# Side-chain requirements for a minibinder against YceD

The binding site on YceD, the large ribosomal RNA subunit accumulation protein of *Hylemonella gracilis*, posed a problem of mixed chemistry. Acidic side chains lay beside leucine, valine and methionine, so a binder had to cover nonpolar surface without stripping water from charges that it left unpaired. A helical minibinder of 66 residues was varied against this site, and each mutant was compared with the working design, the best obtained up to that point. All structures and changes in binding came from computation rather than experiment.

Target sequence: MNAYHPRHLDVAAFAGAGAVLERDDAQADFERVLAETDGRGADRAVHWRAEGERQEDASGHARHWLHLRAETVLSLTCQRCLEPVDMPLAVERSFRFVSTEAQAEIEDEESQEDVLAISREFDLLALVEDELLMELPLAPTHENCPSQPSFTVADADFKEIAEDKPNPFAALAALRPGKGGKG

Starting binder: MDPEEELQELLQQMRRLVRRRTNGKGADEEFEELIAEIVKEADEEYAPPFRRQIKILLKIWRRRRQ

Here is the predicted structure of the unmutated complex.
Amino acid sequence: MNAYHPRHLDVAAFAGAGAVLERDDAQADFERVLAETDGRGADRAVHWRAEGERQEDASGHARHWLHLRAETVLSLTCQRCLEPVDMPLAVERSFRFVSTEAQAEIEDEESQEDVLAISREFDLLALVEDELLMELPLAPTHENCPSQPSFTVADADFKEIAEDKPNPFAALAALRPGKGGKG
Amino acid sequence: MDPEEELQELLQQMRRLVRRRTNGKGADEEFEELIAEIVKEADEEYAPPFRRQIKILLKIWRRRRQ
């Protein structure tokens, strides 16, 4: 009998038991990821492993952790030749789960931790999907394209933007401490 | 300054912010407003893959806040 359902995971029970889930799920089960491949590779596996851990901090308070690894190969669109290119992705991250009250307290402090809301019905597959999407390469390309690249409007537009305009995202860069550059 | 390199740095900083969204009250509202403004500007001026990645990050950030 499987004690844990990955789309309805009781995170505290999973962490308290030190449980492990490790599965291969089809890319088709990850609709947001499949949107990025235009449906290519839908039957390819996303291999992922989640390990729960309950830990005591120095004050004796329990901490609930989830340690996640995931890997797959996505068929993305090469930005040079516009043909499919296989791009391997791999992620490894640890998450601390906190109650809504503790999360609000943490939000009043600067924190370096990856923190998620504790849940009895946590969607772990959505987490795997989020983390893969965050690691998508911006401009995937072949090492050697299968066809000759041609001039594209995208290449010309990107170069013009680079040479003629200040970076409109300079305000976001100001969120980083110690970066004084202007765009 | 290489604009592609600047765009990649910016994207990486956004990923870090999305993953650290639990900083301070008010920071979440400021972050959401800033990202929405950047997404609005990116619709007209920037390469589609960059605009798409920013929108993906904003959606993840909103989901994790809800």
């Amino acid at each position: 009998m499987n004690a844990y359902h990955p789309r309805h995971l009781d995170v505290a029970a999973f962490a308290g038991a030190g449980a492990v889930l490790e599965r291969d799920d089809a890319q088709a089960d990850f609709e947001r990821v499949l949107a990025e491949t235009d449906g290519r590779g839908a039957d390819r596996a996303v291999h992922w492993r989640a390990e729960g851990e309950r830990q005591e901090d120095a004050s004796g308070h329990a901490r609930h952790w989830l340690h996640l690894r995931a890997e797959t190969v996505l068929s993305l669109t090469c930005q040079r030749c516009l043909e499919p290119v296989d791009m391997p992705l791999a992620v490894e991250r640890s998450f601390r789960f906190v109650s809504t009250e503790a999360q609000a307290e943490i939000e009043d402090e600067e924190s370096q931790e990856d923190v998620l809301a504790i849940s009895r019905e946590f969607d772990l597959l959505a987490l795997v999907e989020d983390e893969l999407l965050m690691e998508l390469p911006l401009a995937p390309t072949h090492e050697n394209c299968p066809s000759q690249p041609s001039f594209t409007v995208a290449d010309a537009d990107f170069k013009e933007i680079a040479e003629d305009k200040p970076n409109p995202f300079a305000a976001l860069a100001a969120l980083r401490p110690g970066k004084g550059g202007k765009g | 300054m290489d604009p592609e390199e600047e765009l990649q740095e910016l994207l990486q900083q956004m990923r870090r912010l999305v993953r650290r969204r639990t900083n301070g009250k008010g920071a979440d509202e400021e972050f959401e407003e800033l990202i929405a403004e950047i997404v609005k500007e990116a619709d007209e001026e920037y390469a589609p893959p960059f605009r798409r990645q920013i929108k993906i990050l904003l959606k993840i950030w909103r989901r994790r806040r809800q």

## 1. T22→S and Y46→G

Binder T22, in a loop, grazed target Q103 and V115, while Y46 in helix 3 rested on target P168 and F169. Predicted binding was weaker, and the mutant was discarded. S22 only brushed target E105, and G46 made no lasting contact. Loss of the aromatic ring, or the flexibility of glycine within a helix, may have been responsible.

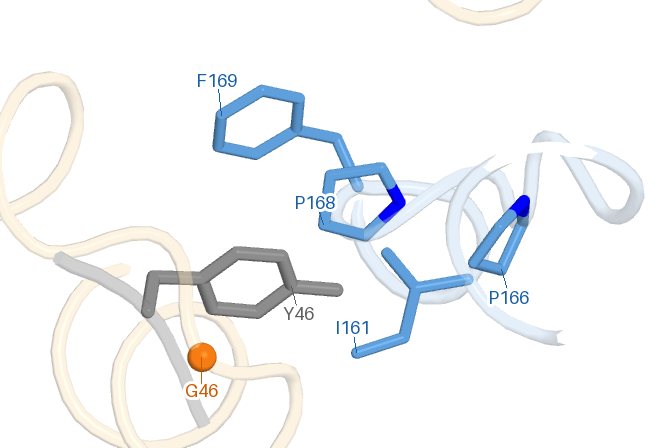
Y46→G, with the old side chain in gray, the new residue in orange, and target I161, P166, P168 and F169 in blue. Throughout, dashed lines are the polar contacts of just the one model drawn; the text goes by what most predictions agree on, which may be fewer bonds.

## 2. N23→D and K25→P

Neither binder N23 in the loop nor K25 in helix 2 had a steady partner. Predicted affinity was essentially unchanged, and the starting design was retained. The new residues also stayed off the target, which probably explained their tolerance despite a shift in the binder's position.

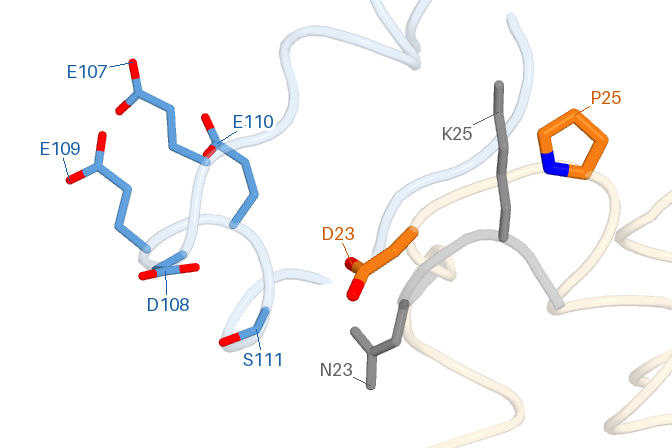
N23→D and K25→P, shown with target residues E107 to S111.

## 3. R19→Y and I60→W

In helix 1, binder R19 formed salt bridges with target E131 and E135 and lay against D114, M134 and the like-charged R93. Binder I60, in helix 3, touched target D130 and M134. The pair was predicted to impair binding severely and was rejected. The mutant could not be placed reliably, so lost charge pairing and crowding by tryptophan remained conjectures.

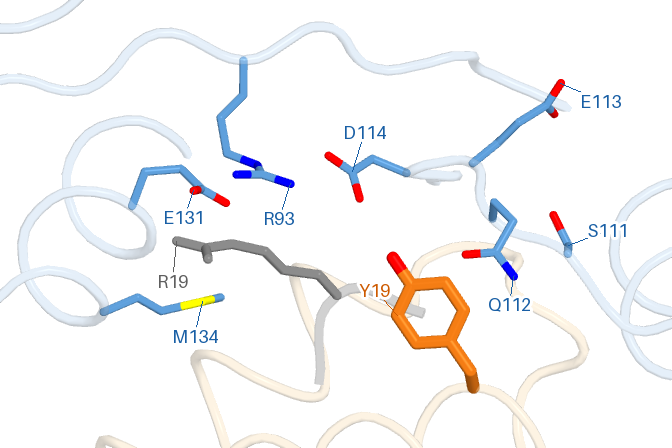
R19→Y superimposed on the working design's pose, with target R93, D114, E131 and M134.

## 4. T22→N and I38→T

Binder T22 lightly touched target Q103 and V115, and I38 in helix 2 sat against target F169 and L172. This mutant came out behind in the prediction and was dropped. Neither new residue held a contact, and binder L10 also left target F169 and L172. The smaller, more polar threonine may have loosened that hydrophobic cluster, although its effect was not isolated.

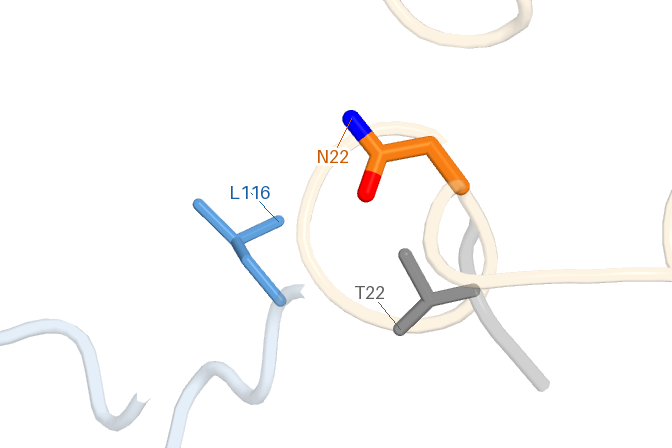
T22→N with target L116, the earlier binder superimposed on the new pose.

## 5. M14→F and R19→L

Both substitutions fell in helix 1, where M14 contacted target L172 and R19 paired with target E131 and E135. They were expected to reduce affinity sharply and were not kept. No dependable binding geometry emerged. As in mutant 3, an uncharged residue had replaced R19, suggesting a need for its charge, but each case included a second substitution.

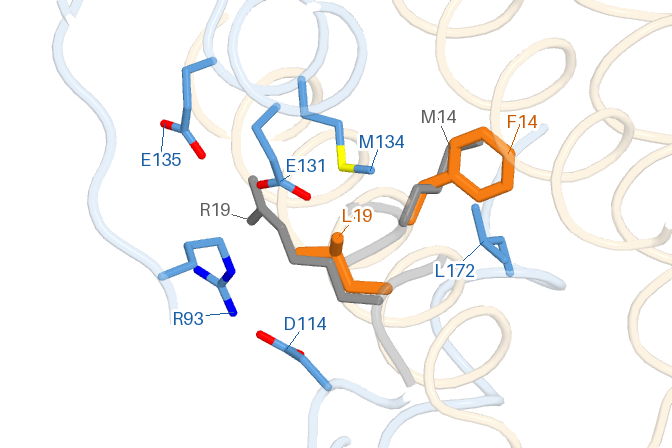
M14→F and R19→L overlaid on the working design's pose, with target R93, E131, M134, E135 and L172.

## 6. I60→H and R63→E

Binder I60 lay on target D130 and M134. One turn along helix 3, R63 formed a salt bridge with target D130 while pressing against the target's like-charged R32. Predicted binding was far weaker, so the working design stood. The binder adopted a different pose, with H60 against target R32 and L133 and E63 barely reaching R32. Charge reversal near the acidic D130 plausibly cost more than it gained near R32, and histidine may have suited the nonpolar contact poorly.

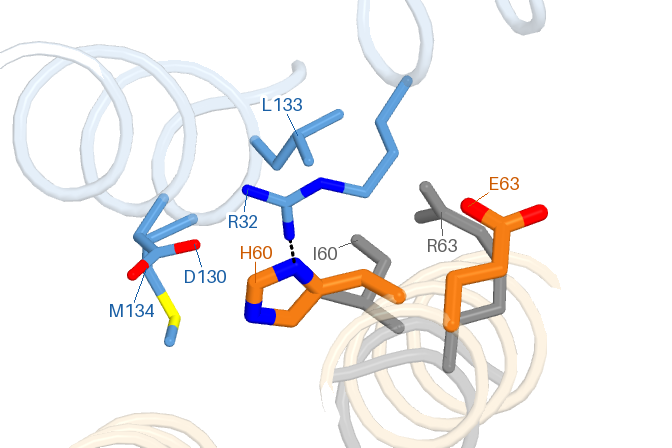
I60→H and R63→E with target R32, D130, L133 and M134, the earlier binder overlaid on the new pose.

## 7. N23→Q and I56→V

Binder N23 had no stable contact, whereas I56 in helix 3 leaned on target E36 and L133. The substitutions were predicted to diminish binding greatly and were discarded. Q23 reached target L116, but V56 retained only L133, and binder Q53 lost its hydrogen bond to the L133 backbone. Either substitution could have disturbed the seating of helix 3.

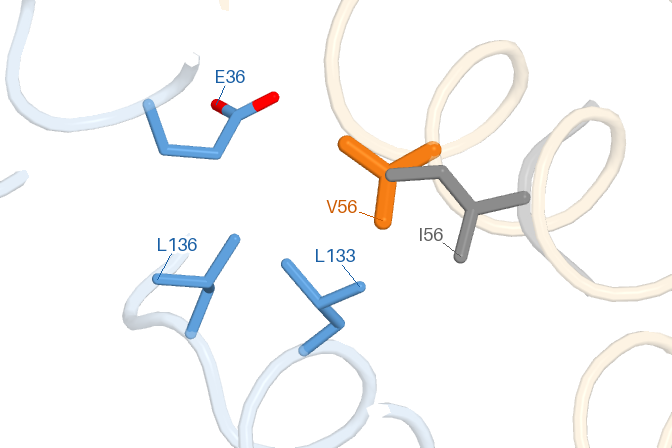
I56→V with target E36, L133 and L136.

## 8. Q8→E and Y46→G

Binder Q8, in helix 1, skimmed target L138, and Y46 covered target P168 and F169. The mutant was expected to reduce affinity and was set aside. E8 kept the same marginal contact, while G46 had no steady partner. The similar result for mutant 1 pointed to the shared Y46→G as the likelier cause.

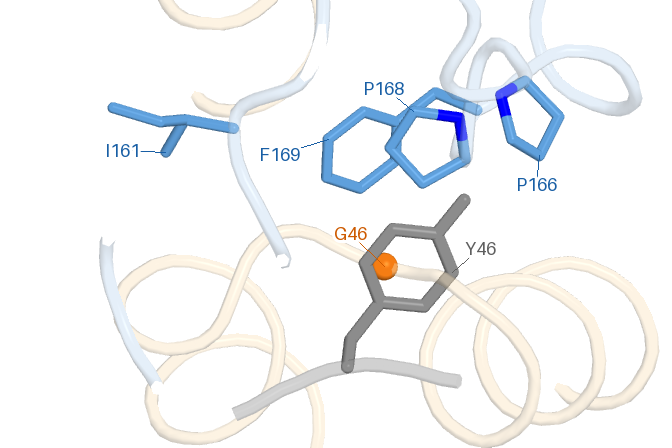
Y46→G with target I161, P166, P168 and F169.

## 9. E4→D and R52→Y

Binder E4 in helix 1 made no persistent contact, and R52 in helix 3 formed a salt bridge with target E36. The mutant fell far behind in the prediction and was rejected. Y52 still touched E36 and hydrogen-bonded to it, but binder Q53 changed backbone partners and R64 lost its salt bridge with target E131. A neutral hydrogen bond may have been a poor replacement for an ion pair.

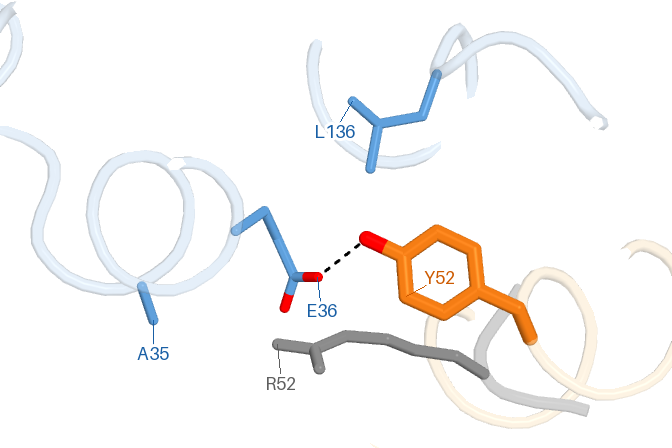
R52→Y with target A35, E36 and L136.

## 10. P49→A and F50→A

In helix 3, binder P49 and F50 both contacted target L138, and F50 also met target F169. The double substitution was predicted to improve binding, and this mutant became the working design. A49 stayed against L138, which A50 only grazed. The binder shifted, and its Q53 gained hydrogen bonds to the backbone of target L136 and P137, while its P3 left target A162 and its L10 left target F169 and L172. Small, helix-favoring alanines may have let helix 3 settle more favorably, but neither could be credited alone.

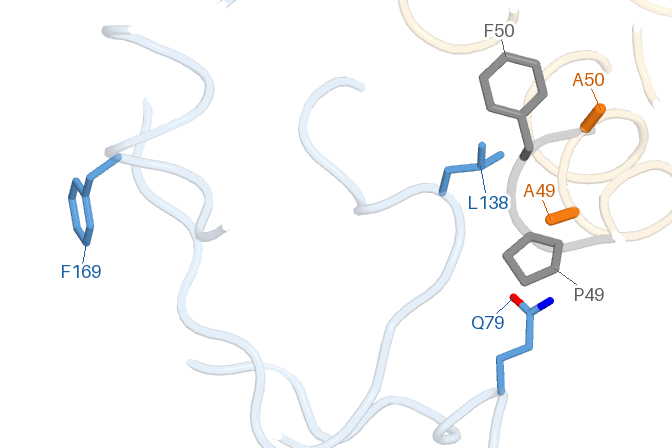
P49→A and F50→A with target Q79, L138 and F169.

## 11. R15→M and I56→L

Binder R15, in helix 1, lay against target M134 and hydrogen-bonded to its backbone, while I56 touched target E36 and L133. Predicted affinity dropped steeply, and neither substitution was kept. M15 and L56 preserved the packing partners, but the bond to M134 disappeared, as did that from binder Q53 to target P137. Methionine's inability to donate a side-chain hydrogen bond was a plausible cause, as was the altered branching at position 56.

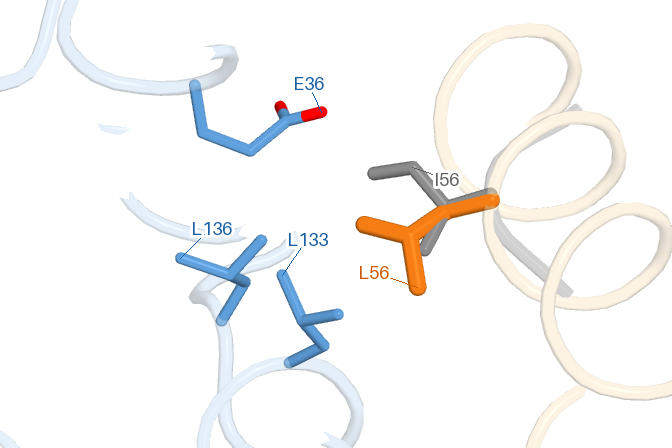
I56→L with target E36, L133 and L136, the earlier binder superimposed on the new pose.

## 12. R21→I and A47→M

Binder R21, in the loop, rested on target V115, and A47 in helix 3 had no regular partner. These substitutions were expected to enhance affinity, and both entered the working design. I21 nestled against target Q103, V115, L116 and A117 and made a main-chain hydrogen bond with V115. Neighboring binder R20 gained contact with V115 and bonds to the backbone of target I106 and E113. Because M47 remained off the interface, the likelier explanation was that β-branched isoleucine suited this hydrophobic strand and favored backbone pairing, although it was never tested alone.

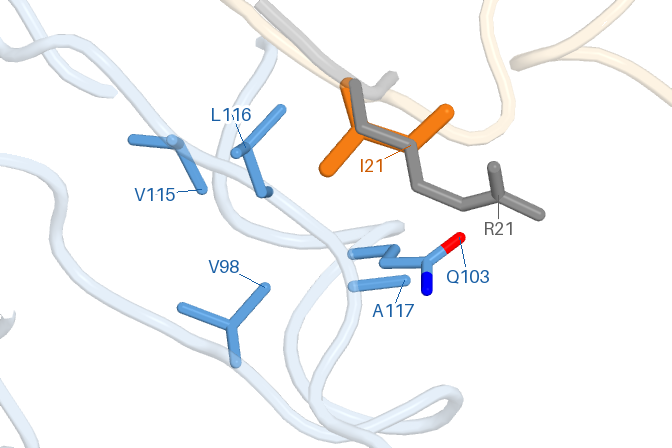
R21→I with target V98, Q103, V115, L116 and A117, the earlier binder overlaid on the new pose.

## 13. V18→T and I21→L

Binder V18, in helix 1, contacted target M134, and I21 lay along the target strand from V115 to A117. Binding was predicted to weaken, so the mutant was dropped. T18 still met M134, but L21 kept only target Q103 and V115 and lost the main-chain hydrogen bond. Binder R20 also lost its bonds to target I106 and E113. Shape therefore seemed to matter at position 21, though a hydroxyl beside M134 may have contributed.

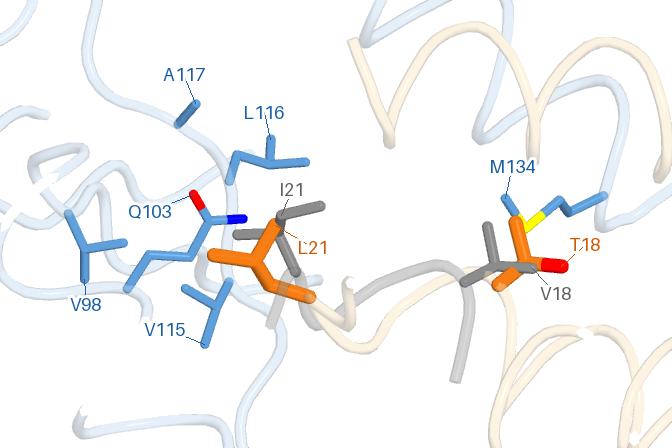
V18→T and I21→L with target Q103, V115, L116, A117 and M134.

## 14. R15→K and E32→Y

Binder R15 touched target M134 and bonded to its backbone, while binder E32 in helix 2 had no steady contact. The mutant came out about level in the prediction and was not adopted. K15 reproduced both interactions, and Y32 merely brushed target A173. Together with mutant 11, this suggested that a positively charged hydrogen-bond donor sufficed at position 15.

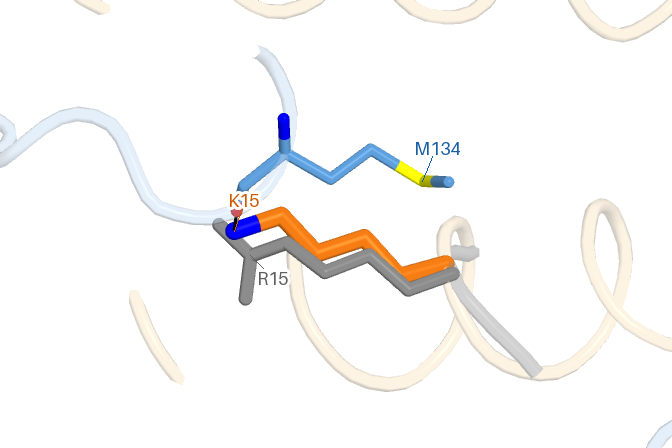
R15→K with target M134.

## 15. F31→W and R63→N

Binder F31, in helix 2, lacked a lasting target contact, whereas R63 paired with target D130 near target R32. The substitutions were predicted to impair binding strongly and were rejected. W31 found no partner, N63 only grazed R32, and binder R20 lost its hydrogen bonds to the target backbone as the pose shifted. As in mutant 6, loss of the D130 salt bridge was a likely factor, although tryptophan may also have disturbed the binder's own packing.

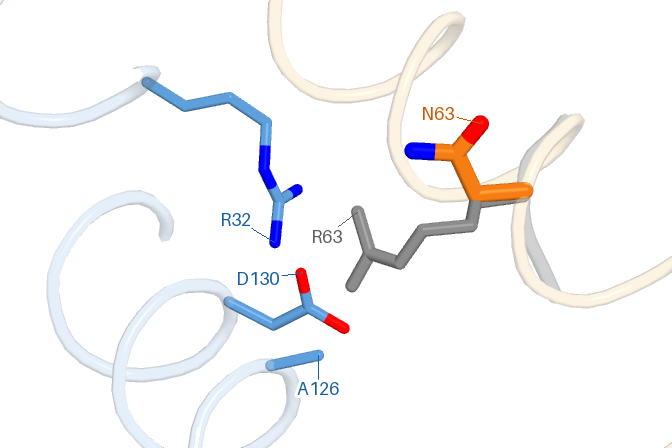
R63→N with target R32, A126 and D130.

## 16. N23→D and Q53→N

Binder N23 now skirted target Q103 and E107, and Q53 in helix 3 hydrogen-bonded to the backbone of target L136. Predicted binding was much weaker, and the working design was retained. No trustworthy pose was obtained. Asparagine may have been too short to reach the backbone, and aspartate may have been repelled by E107.

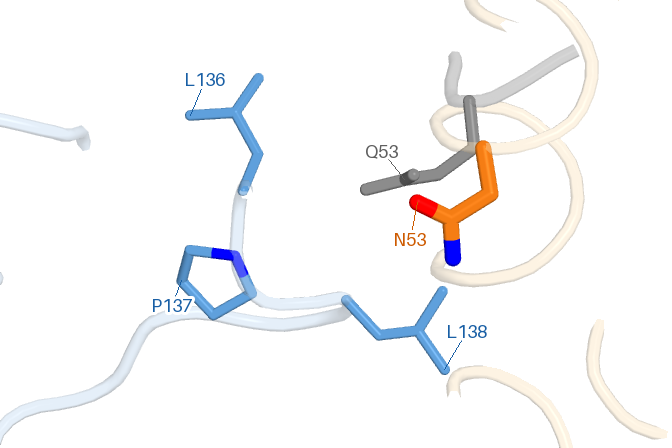
Q53→N superimposed on the working design's pose, with target L136, P137 and L138.

## 17. T22→N and Q53→N

Binder T22 sat against target I106 and E107, while Q53 held its bond to target L136. A large loss of affinity was predicted, and the mutant was discarded. Its placement was again too uncertain to assign contacts. The recurrence implicated the shared shortening of Q53, without excluding an effect of T22→N.

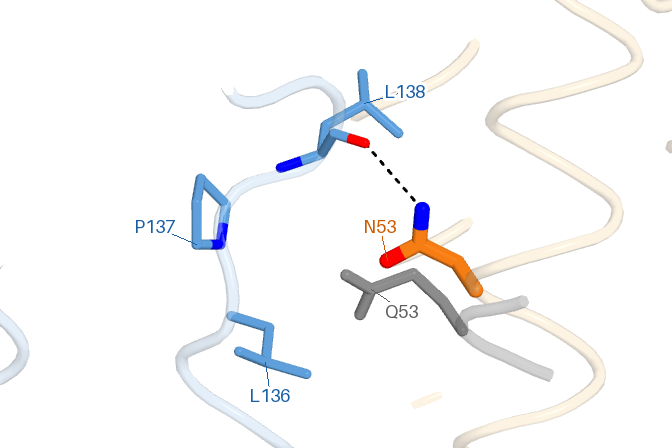
Q53→N with target L136, P137 and L138.

## The final design and the preferences of the site

The best design was mutant 12, which carried R21→I, A47→M, P49→A and F50→A. Its predicted binding was far stronger than that of the starting binder, and its interface was modelled with confidence.

Final binder: MDPEEELQELLQQMRRLVRRITNGKGADEEFEELIAEIVKEADEEYMPAARRQIKILLKIWRRRRQ

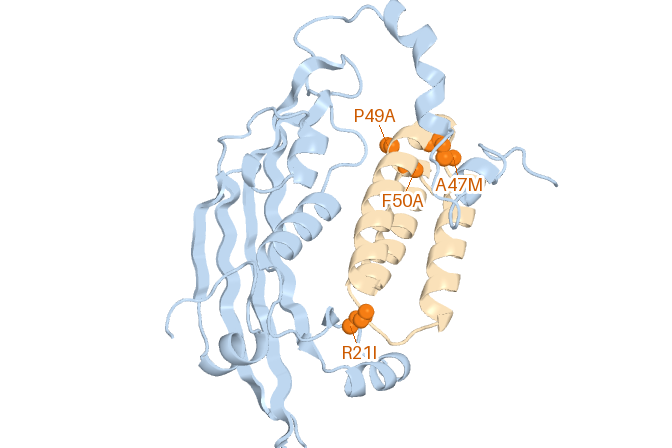
The final complex, with the target in pale blue, the binder in pale orange, and side chains that differ from the start as orange spheres.

The predictions favored a nonpolar center bordered by positive charge. Binder V18, I56, L57 and I60 covered target L133 and M134, while binder L7, Q8 and A49 met target L138. Around them, binder R19 paired with target E131 and E135, and binder R63 and R64 with target D130. The initial packing around target F169 and L172 was absent from the final interface.

They also favored hydrogen bonds to the target backbone, supplied by arginine or lysine at binder position 15, arginine at 20 and glutamine at 53. Isoleucine at 21 suited the target strand at V115, and alanines at 49 and 50 were jointly preferred to proline and phenylalanine.

Since substitutions were always made in pairs, the advice for individual positions remained an inference. Within that limit, the predictions argued against removing the binder's positive charge at 15, 19, 52 or 63, shortening Q53, exchanging the isoleucines at 21, 56 or 60, or placing glycine at 46.